# Mutating a minibinder against a CPZ-55 prophage protein

The target is a CPZ-55 prophage protein from Enterobacteriaceae, possibly a single domain of it. Its site is a helical surface with a hydrophobic middle and charged edges, faced by helices 1 and 2 of a 74-residue minibinder.

Target sequence: MFGNYISTSPEKIIMLALRIMQGIAKTLAEHVLDLKHSPLSKQAMKRQTLRLWAEYSLGTINKIIDMKSGPSNQSAEEMEFIRRLILIRRDIHSQLHSVGIDINDGTGD

Starting binder: MSEEYEEMIDDMYELAEILVEMLEEDEDDEDAKELLEVVLEIAYFFAEALREEDEEEAVEKLEDFIEEFEEVLE

Modelled complex:
């Protein structure tokens, strides 16, 4: 009998979600670098744009963490996913801090 | 359209398609619904941000993505 069974892998879902969030973080880092090299006349608008992008990115990450940080039935795979999201969140805060932007996203919950 | 935006949009399509398949197997899969909602929110925000940067092709693809998958969550 064939081993024809195909099932959706939780690992694939997690990989795709992480790649998307990592792409968002990479785009944010590129905007931080662009701000650092921008003339003063453009920095105010670029800083405001960067703040809006950061607030939405962090809000999205925190929503995912809140959804998956519930009851004690988390798999090891889900716990690693949350750990990696927390690292991405920390990197975003670090990048923003490098240009004087601090987002109060309630990480002290 | 930049290569990094294209790759991100492709990943969003792939993830959304997997989630729809899971919902076709179990329409009460709340985790799949919640994650699809998150991906749609990312697409909406991304389109709004890129509209201000004059990235019309990426915005159009993101709007197409939202239109296609928003109906799944009705």
């Amino acid at each position: 009998m064939f081993g024809n069974y195909i099932s959706t892998s939780p690992e694939k879902i997690i990989m795709l979600a992480l790649r998307i969030m990592q792409g968002i973080a990479k785009t944010l880092a590129e905007h931080v670098l662009d701000l650092k090299h921008s003339p003063l006349s453009k920095q105010a608008m670029k800083r405001q744009t960067l703040r809006l992008w950061a607030e939405y990115s962090l809000g999205t990450i925190n929503k995912i963490i809140d959804m998956k940080s519930g009851p004690s039935n988390q798999s090891a795979e889900e716990m690693e996913f949350i750990r990696r999201l927390i690292l991405i969140r920390r990197d975003i805060h670090s990048q923003l801090h490098s240009v004087g932007i601090d987002i109060n996203d309630g990480t002290g919950d | 359209m930049s290569e990094e935006y294209e790759e991100m949009i492709d990943d969003m399509y792939e993830l959304a398609e997997i989630l729809v398949e899971m919902l076709e197997e179990d329409e009460d899969d709340e985790d799949a619904k919640e994650l699809l909602e998150v991906v749609l929110e990312i697409a909406y925000f991304f389109a709004e941000a890129l509209r201000e940067e004059d990235e019309e092709e990426a915005v159009e693809k993101l709007e197409d993505f939202i239109e296609e998958f928003e109906e799944v969550l009705e």

All structures and binding outcomes here are computed, not measured. Each trial mutates the current lead, initially the starting binder, and is compared with it.

## Trial 1: L15→A + E34→D

This pair is predicted to bind far worse, and no reliable complex emerges. In the lead, L15 on helix 1 rests against target I13, L16 and A17, while E34 on helix 2 touches target M67. Both mutations shorten a side chain. Lost hydrophobic filling at position 15 is a plausible cause, but the effects can't be separated.

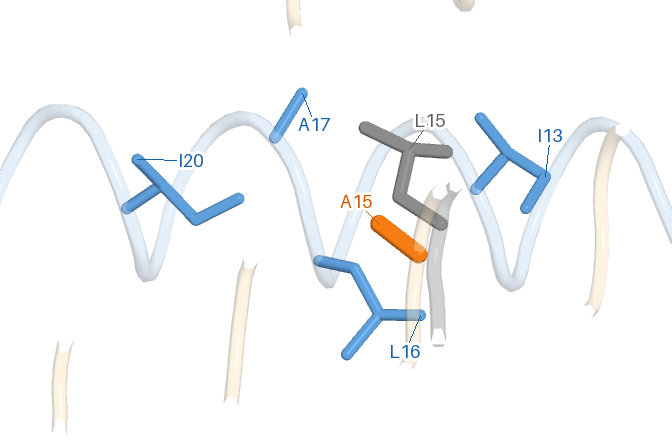
L15→A near target I13, L16, A17 and I20, with the old side chain gray, the new one orange and target residues blue. In every panel, a dashed line is a polar contact in that particular model; the text counts only contacts that most of the models share.

## Trial 2: D11→Q

Predicted binding is much weaker. Binder D11, on helix 1, lies against target L16 and I20 and forms a salt bridge with target R19. Glutamine is longer and uncharged, so it cannot keep that ion pair and may also fit poorly. The modelled complex is too uncertain to show which matters more.

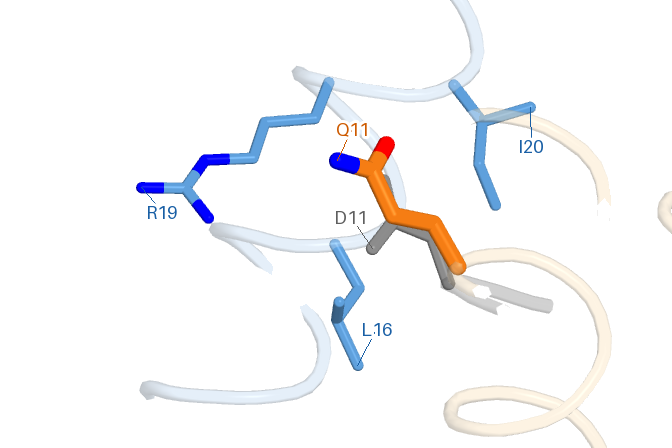
D11→Q beside target L16, R19 and I20.

## Trial 3: M12→G + E53→Q

Together these are predicted to be strongly deleterious, leaving no dependable binding geometry. Binder M12 normally covers target I20, and binder E53 hydrogen-bonds to target H31. Glutamine can still hydrogen-bond, whereas glycine removes a side chain and tends to destabilize helices. That makes M12→G the likelier culprit, though it isn't tested alone.

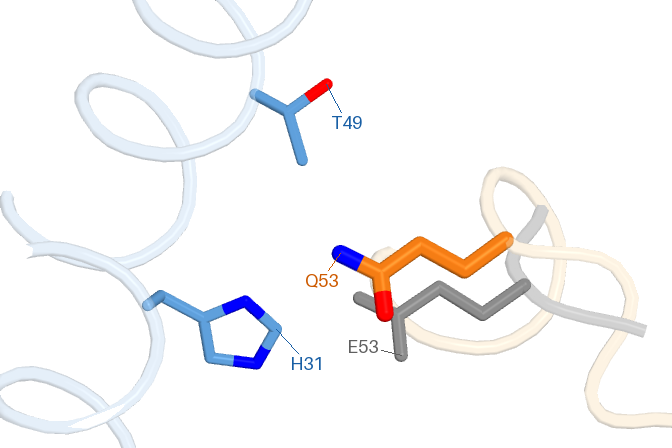
E53→Q with target H31 and T49.

## Trial 4: D11→S

Serine is predicted to bind worse. The salt bridge to target R19 disappears, and the small side chain only grazes target L16, R19 and I20. The penalty is milder than with glutamine, which suggests that losing the charge is costly and extra length adds to the cost.

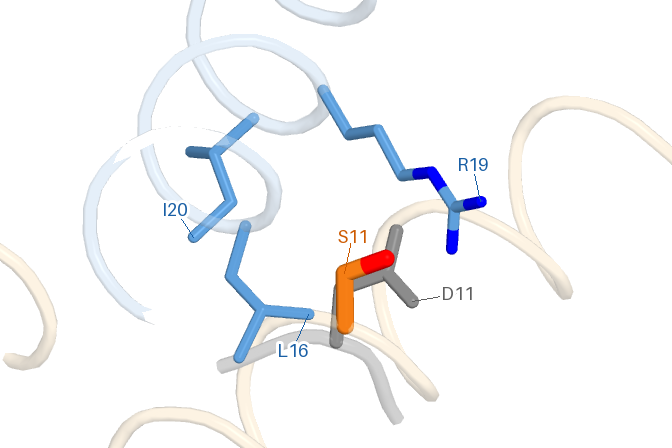
D11→S alongside target L16, R19 and I20.

## Trial 5: Y5→W

The mutation is predicted to be neutral. Y5, early in helix 1, just brushes target T27. The larger indole reaches target W53, and binder F46 picks up target I24. These additions bring no clear benefit, so tyrosine stays.

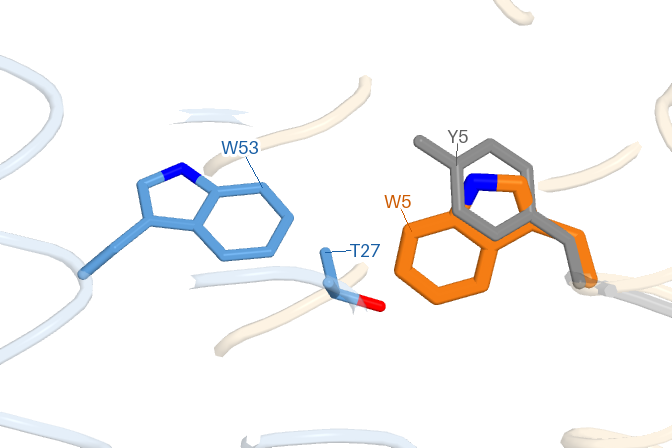
Y5→W with target T27 and W53.

## Trial 6: V38→I + F46→Y

This helix 2 pair is predicted to bind better. V38 touches target K63 and I64, while the slightly larger isoleucine settles on I64 alone. Y46 keeps the phenylalanine's contact with target W53 and adds packing on target I24 and a hydrogen bond to target T27. Binder M8 loses target G23.

Tyrosine seems suited to a spot where a polar threonine borders hydrophobic surface, though either mutation could supply the gain. Both enter the current lead.

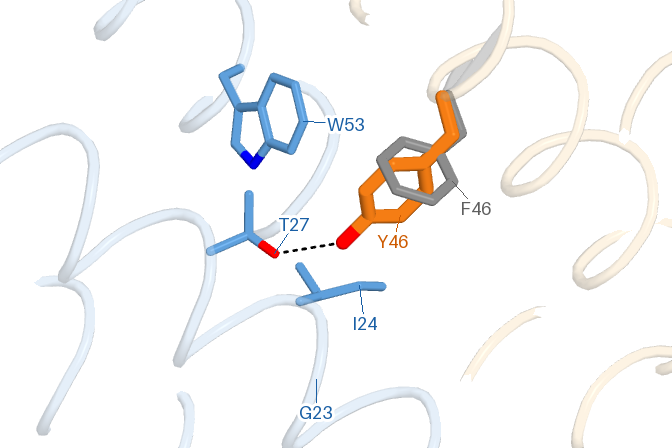
F46→Y among target G23, I24, T27 and W53.

## Trial 7: I18→V + E41→M

Predicted binding is weaker. On helix 1, V18 reaches the same target residues as isoleucine (T8, K12 and I13), with less bulk. On helix 2, methionine trades E41's salt bridge with target K63 for contact with target Y56.

Binder E34 takes over the pairing with K63, while binder E53 loses its hydrogen bond to target H31. Thinner packing or the rearranged polar contacts could explain the decline.

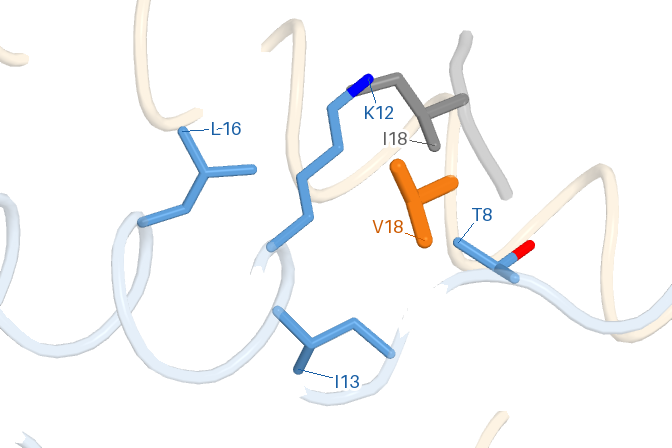
I18→V near target T8, K12, I13 and L16.

## Trial 8: Y5→N + A49→K

Predicted binding is about the same. Asparagine gives up Y5's faint contact with target T27. Late in helix 2, A49 touches target W53, and lysine extends that reach to target T27 and H31. Binder I42 gains target I20 as binder Y46 loses target I24. Both positions may be tolerant, or their effects may cancel. The lead is unchanged.

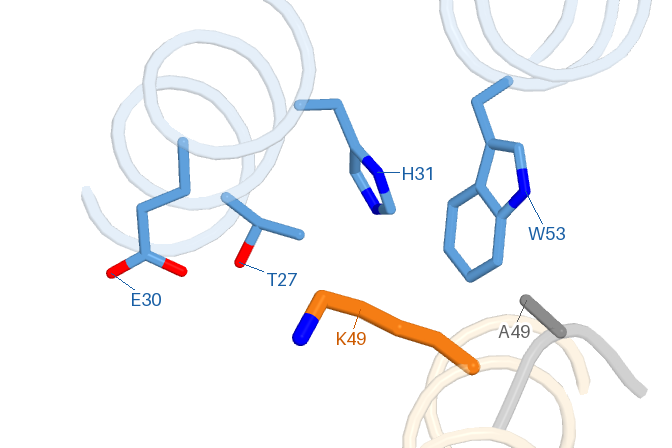
A49→K with target T27, E30, H31 and W53.

## Trial 9: D11→E + E41→L

The combination is predicted to bind far worse, with no trustworthy placement on the target. Leucine cannot maintain E41's salt bridge to target K63. Glutamate keeps D11's charge but carries it one carbon farther out, perhaps too far for the fit against target L16, R19 and I20. Keeping an acid at position 11 is not enough here, although E41→L may share the blame.

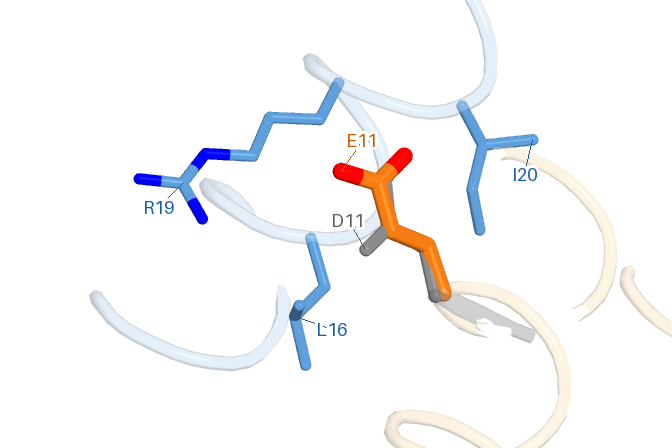
D11→E next to target L16, R19 and I20.

## Trial 10: L15→R

Arginine is predicted to be highly deleterious, and the model finds no convincing complex. Leucine's partners, target I13, L16 and A17, are all nonpolar. Burying a long, charged side chain there would probably cost both solvation and fit, and nearby target K12 and R19 carry the same charge.

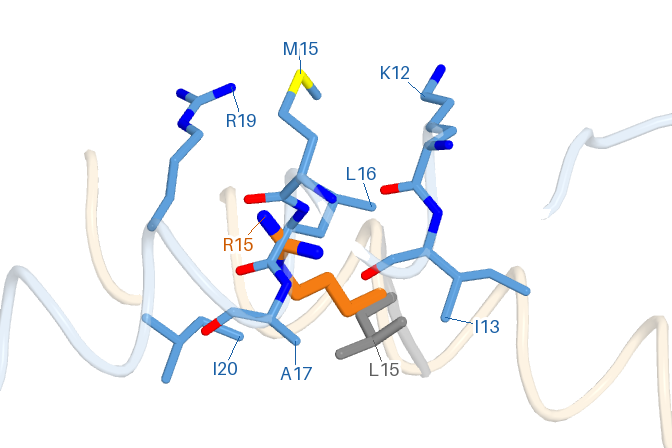
L15→R laid onto the earlier design's pose, among target K12, I13, M15, L16, A17, R19 and I20.

## Trial 11: I38→T

This variant is predicted to bind worse. Threonine still touches target I64, but binder L35 loses target M67. Threonine is branched like isoleucine, yet smaller and polar, so the result suggests that this part of helix 2 needs hydrophobic bulk.

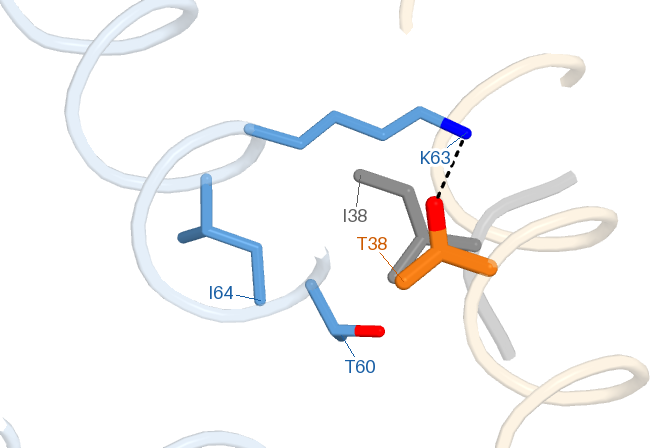
I38→T facing target T60, K63 and I64.

## Trial 12: D11→Y + F45→L

Predicted binding is far weaker, and the binder's position becomes uncertain. Tyrosine puts a large neutral ring where D11 pairs with target R19. Leucine removes the aromatic ring that binder F45 lays against target W53 and Y56. Since position 11 is already sensitive on its own, this says little about leucine at 45.

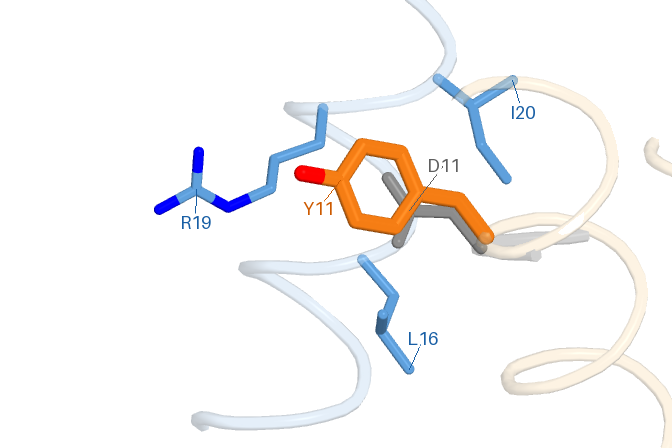
D11→Y by target L16, R19 and I20.

## Trial 13: L15→T

Threonine is predicted to bind much worse, again without a credible complex. It is shorter than leucine, brings a hydroxyl toward target I13, L16 and A17, and is less comfortable in a helix. Taken with arginine and the alanine double mutant, this points to a need for a fairly large, nonpolar side chain.

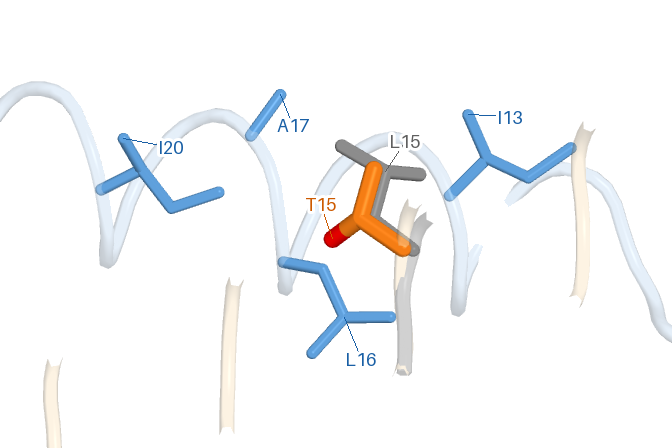
L15→T laid onto the earlier design's pose, near target I13, L16, A17 and I20.

## Trial 14: I42→L

The swap is predicted to be deleterious. Leucine keeps isoleucine's contacts with target I24 and T60, but others shift along helix 2. Binder L35 loses target M67, binder E41 its salt bridge to target K63, and binder E53 its hydrogen bond to target H31. Binder I38 gains contact with K63.

The two side chains have the same volume, so the different branching probably changes how the whole helix sits.

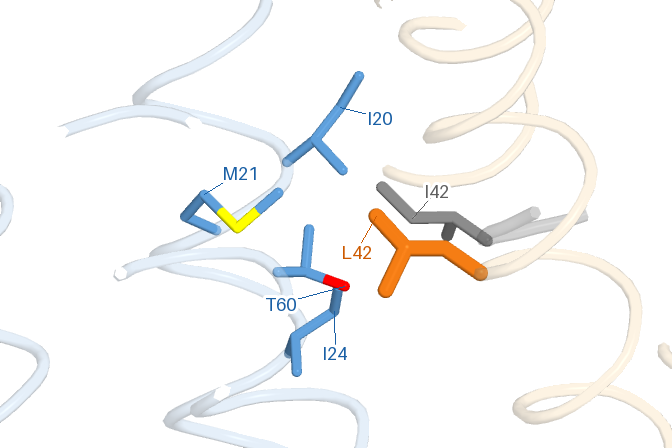
I42→L amid target I20, M21, I24 and T60.

## Trial 15: D31→E

Glutamate is predicted to be beneficial. D31, near the start of helix 2, already forms a salt bridge with target K68. E31 keeps it, though it also approaches the like-charged target E78, and binder I42 gains contact with target Y56.

The longer side chain may pair more easily with the lysine, and glutamate generally favors helices more than aspartate does. E31 joins the current lead.

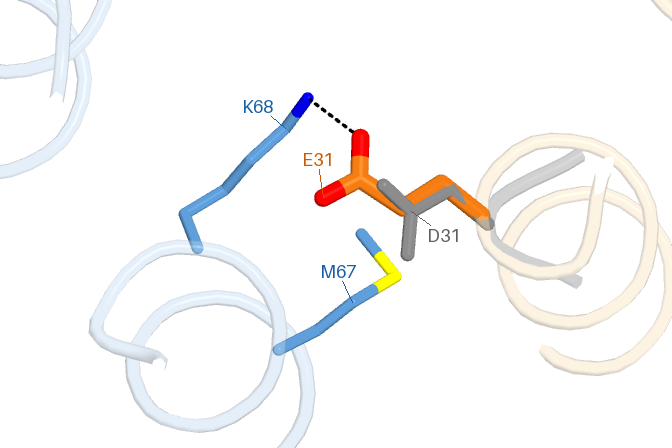
D31→E with target M67 and K68.

## Trial 16: M8→F + A49→Q

This pair is predicted to bind far better. In the lead, M8 on helix 1 hardly reaches target I20, whereas phenylalanine covers target I20, G23 and I24. Having no side chain, that glycine plausibly leaves room for a ring. Q49 touches target W53, as alanine does.

Nearby, binder E7 gains a salt bridge with target R19, and binder E4 exchanges its salt bridge with target K26 for a hydrogen bond to target T27. Most visible changes surround position 8, but neither mutation is isolated. Both are carried forward.

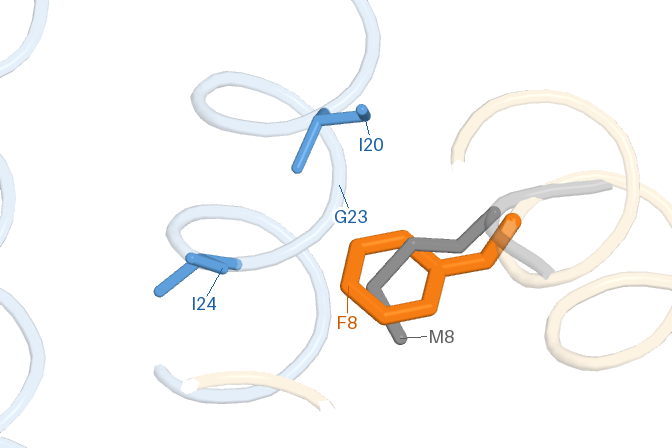
M8→F against target I20, G23 and I24.

## Trial 17: Q49→I

Predicted binding is essentially unchanged. Isoleucine rests on target W53 just as glutamine does. Binder I42 gains target I20, and binder F45 gains target I24 and S57. Meanwhile, binder F8 loses target G23, and the backbone hydrogen bonds linking binder E41 and I42 with target Y56 disappear. The exchange seems to balance out, and Q49 stays.

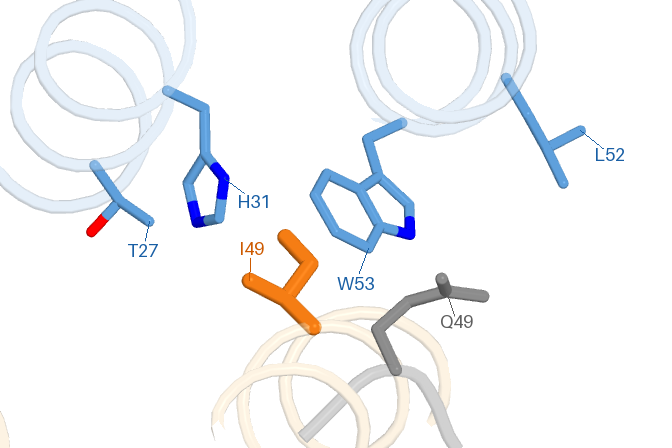
Q49→I near target T27, H31, L52 and W53.

## Trial 18: E21→L + Q49→M

These mutations are predicted to be neutral together. Position 21 on helix 1 makes no lasting target contact with either side chain. M49 adds target L52 to the contact with W53, while binder L50 reaches target W53 and binder E53 leans on target H31.

Binder E41 and I42 again lose their backbone hydrogen bonds with target Y56, and I42 stops packing against it. Extra hydrophobic contact here yields no net gain, and the lead stands.

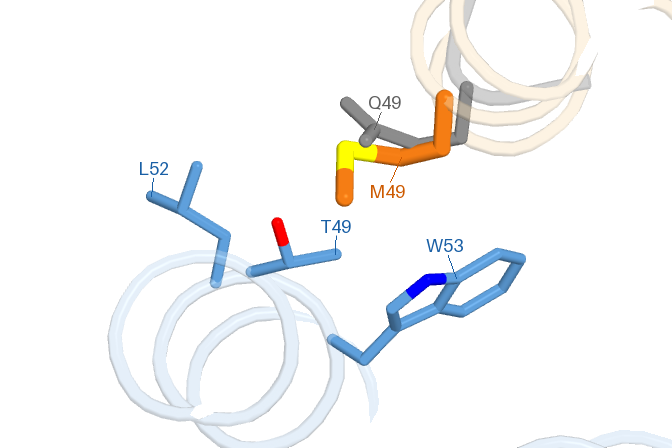
Q49→M with target T49, L52 and W53.

## Trial 19: F8→L

Leucine is predicted to bind about as well as phenylalanine. It keeps target I20 but loses G23 and I24, and binder E7 drops its salt bridge with target R19. The contacts don't explain why this costs so little. F8 is retained, but the ring is evidently dispensable in this model, which cautions against crediting it with the gain in trial 16.

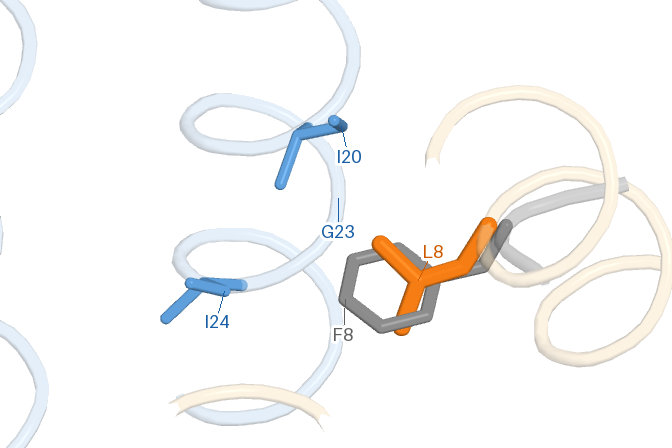
F8→L beside target I20, G23 and I24.

## The final design

The best design comes from trial 16 and carries M8→F + D31→E + V38→I + F46→Y + A49→Q. It is predicted to bind far better than the starting binder, with a confidently modelled interface.

Final binder: MSEEYEEFIDDMYELAEILVEMLEEDEDDEEAKELLEIVLEIAYFYAEQLREEDEEEAVEKLEDFIEEFEEVLE

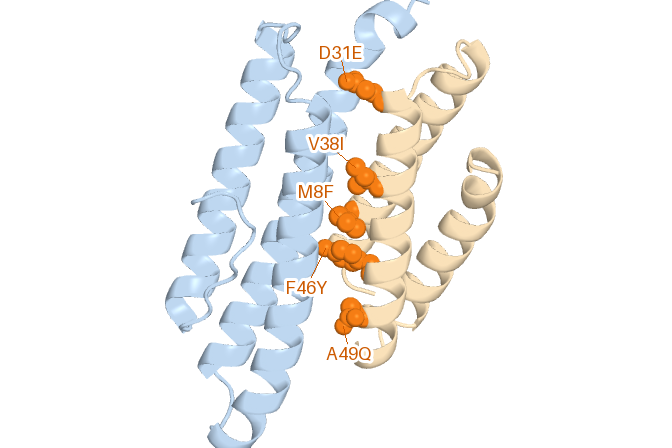
The final complex, with the target pale blue, the binder pale orange and side chains that differ from the start as orange spheres.

## What this target wants from a binder

On binder helix 1, the predictions favor leucine at 15, against target I13, L16 and I20, and aspartate at 11, paired with target R19. Every variant altering either position is predicted to bind worse. Position 8 accepts phenylalanine or leucine over target I20. M12 and I18 extend the hydrophobic face, though they are only changed in pairs.

On binder helix 2, the predictions favor isoleucine at 38, on target I64, and at 42, against target I24, Y56 and T60. F45 and Y46 cover target W53, with the tyrosine also hydrogen-bonding to target T27. Glutamate is preferred to aspartate at 31, opposite target K68. E41 looks worth keeping for target K63, though that evidence also comes from paired mutations.

Binder positions 5, 21 and 49 appear more forgiving, and extra contacts alone don't ensure stronger predicted binding. The predictions argue against polar or charged side chains at 15, losing the short acid at 11, threonine at 38, and even the conservative switch to leucine at 42.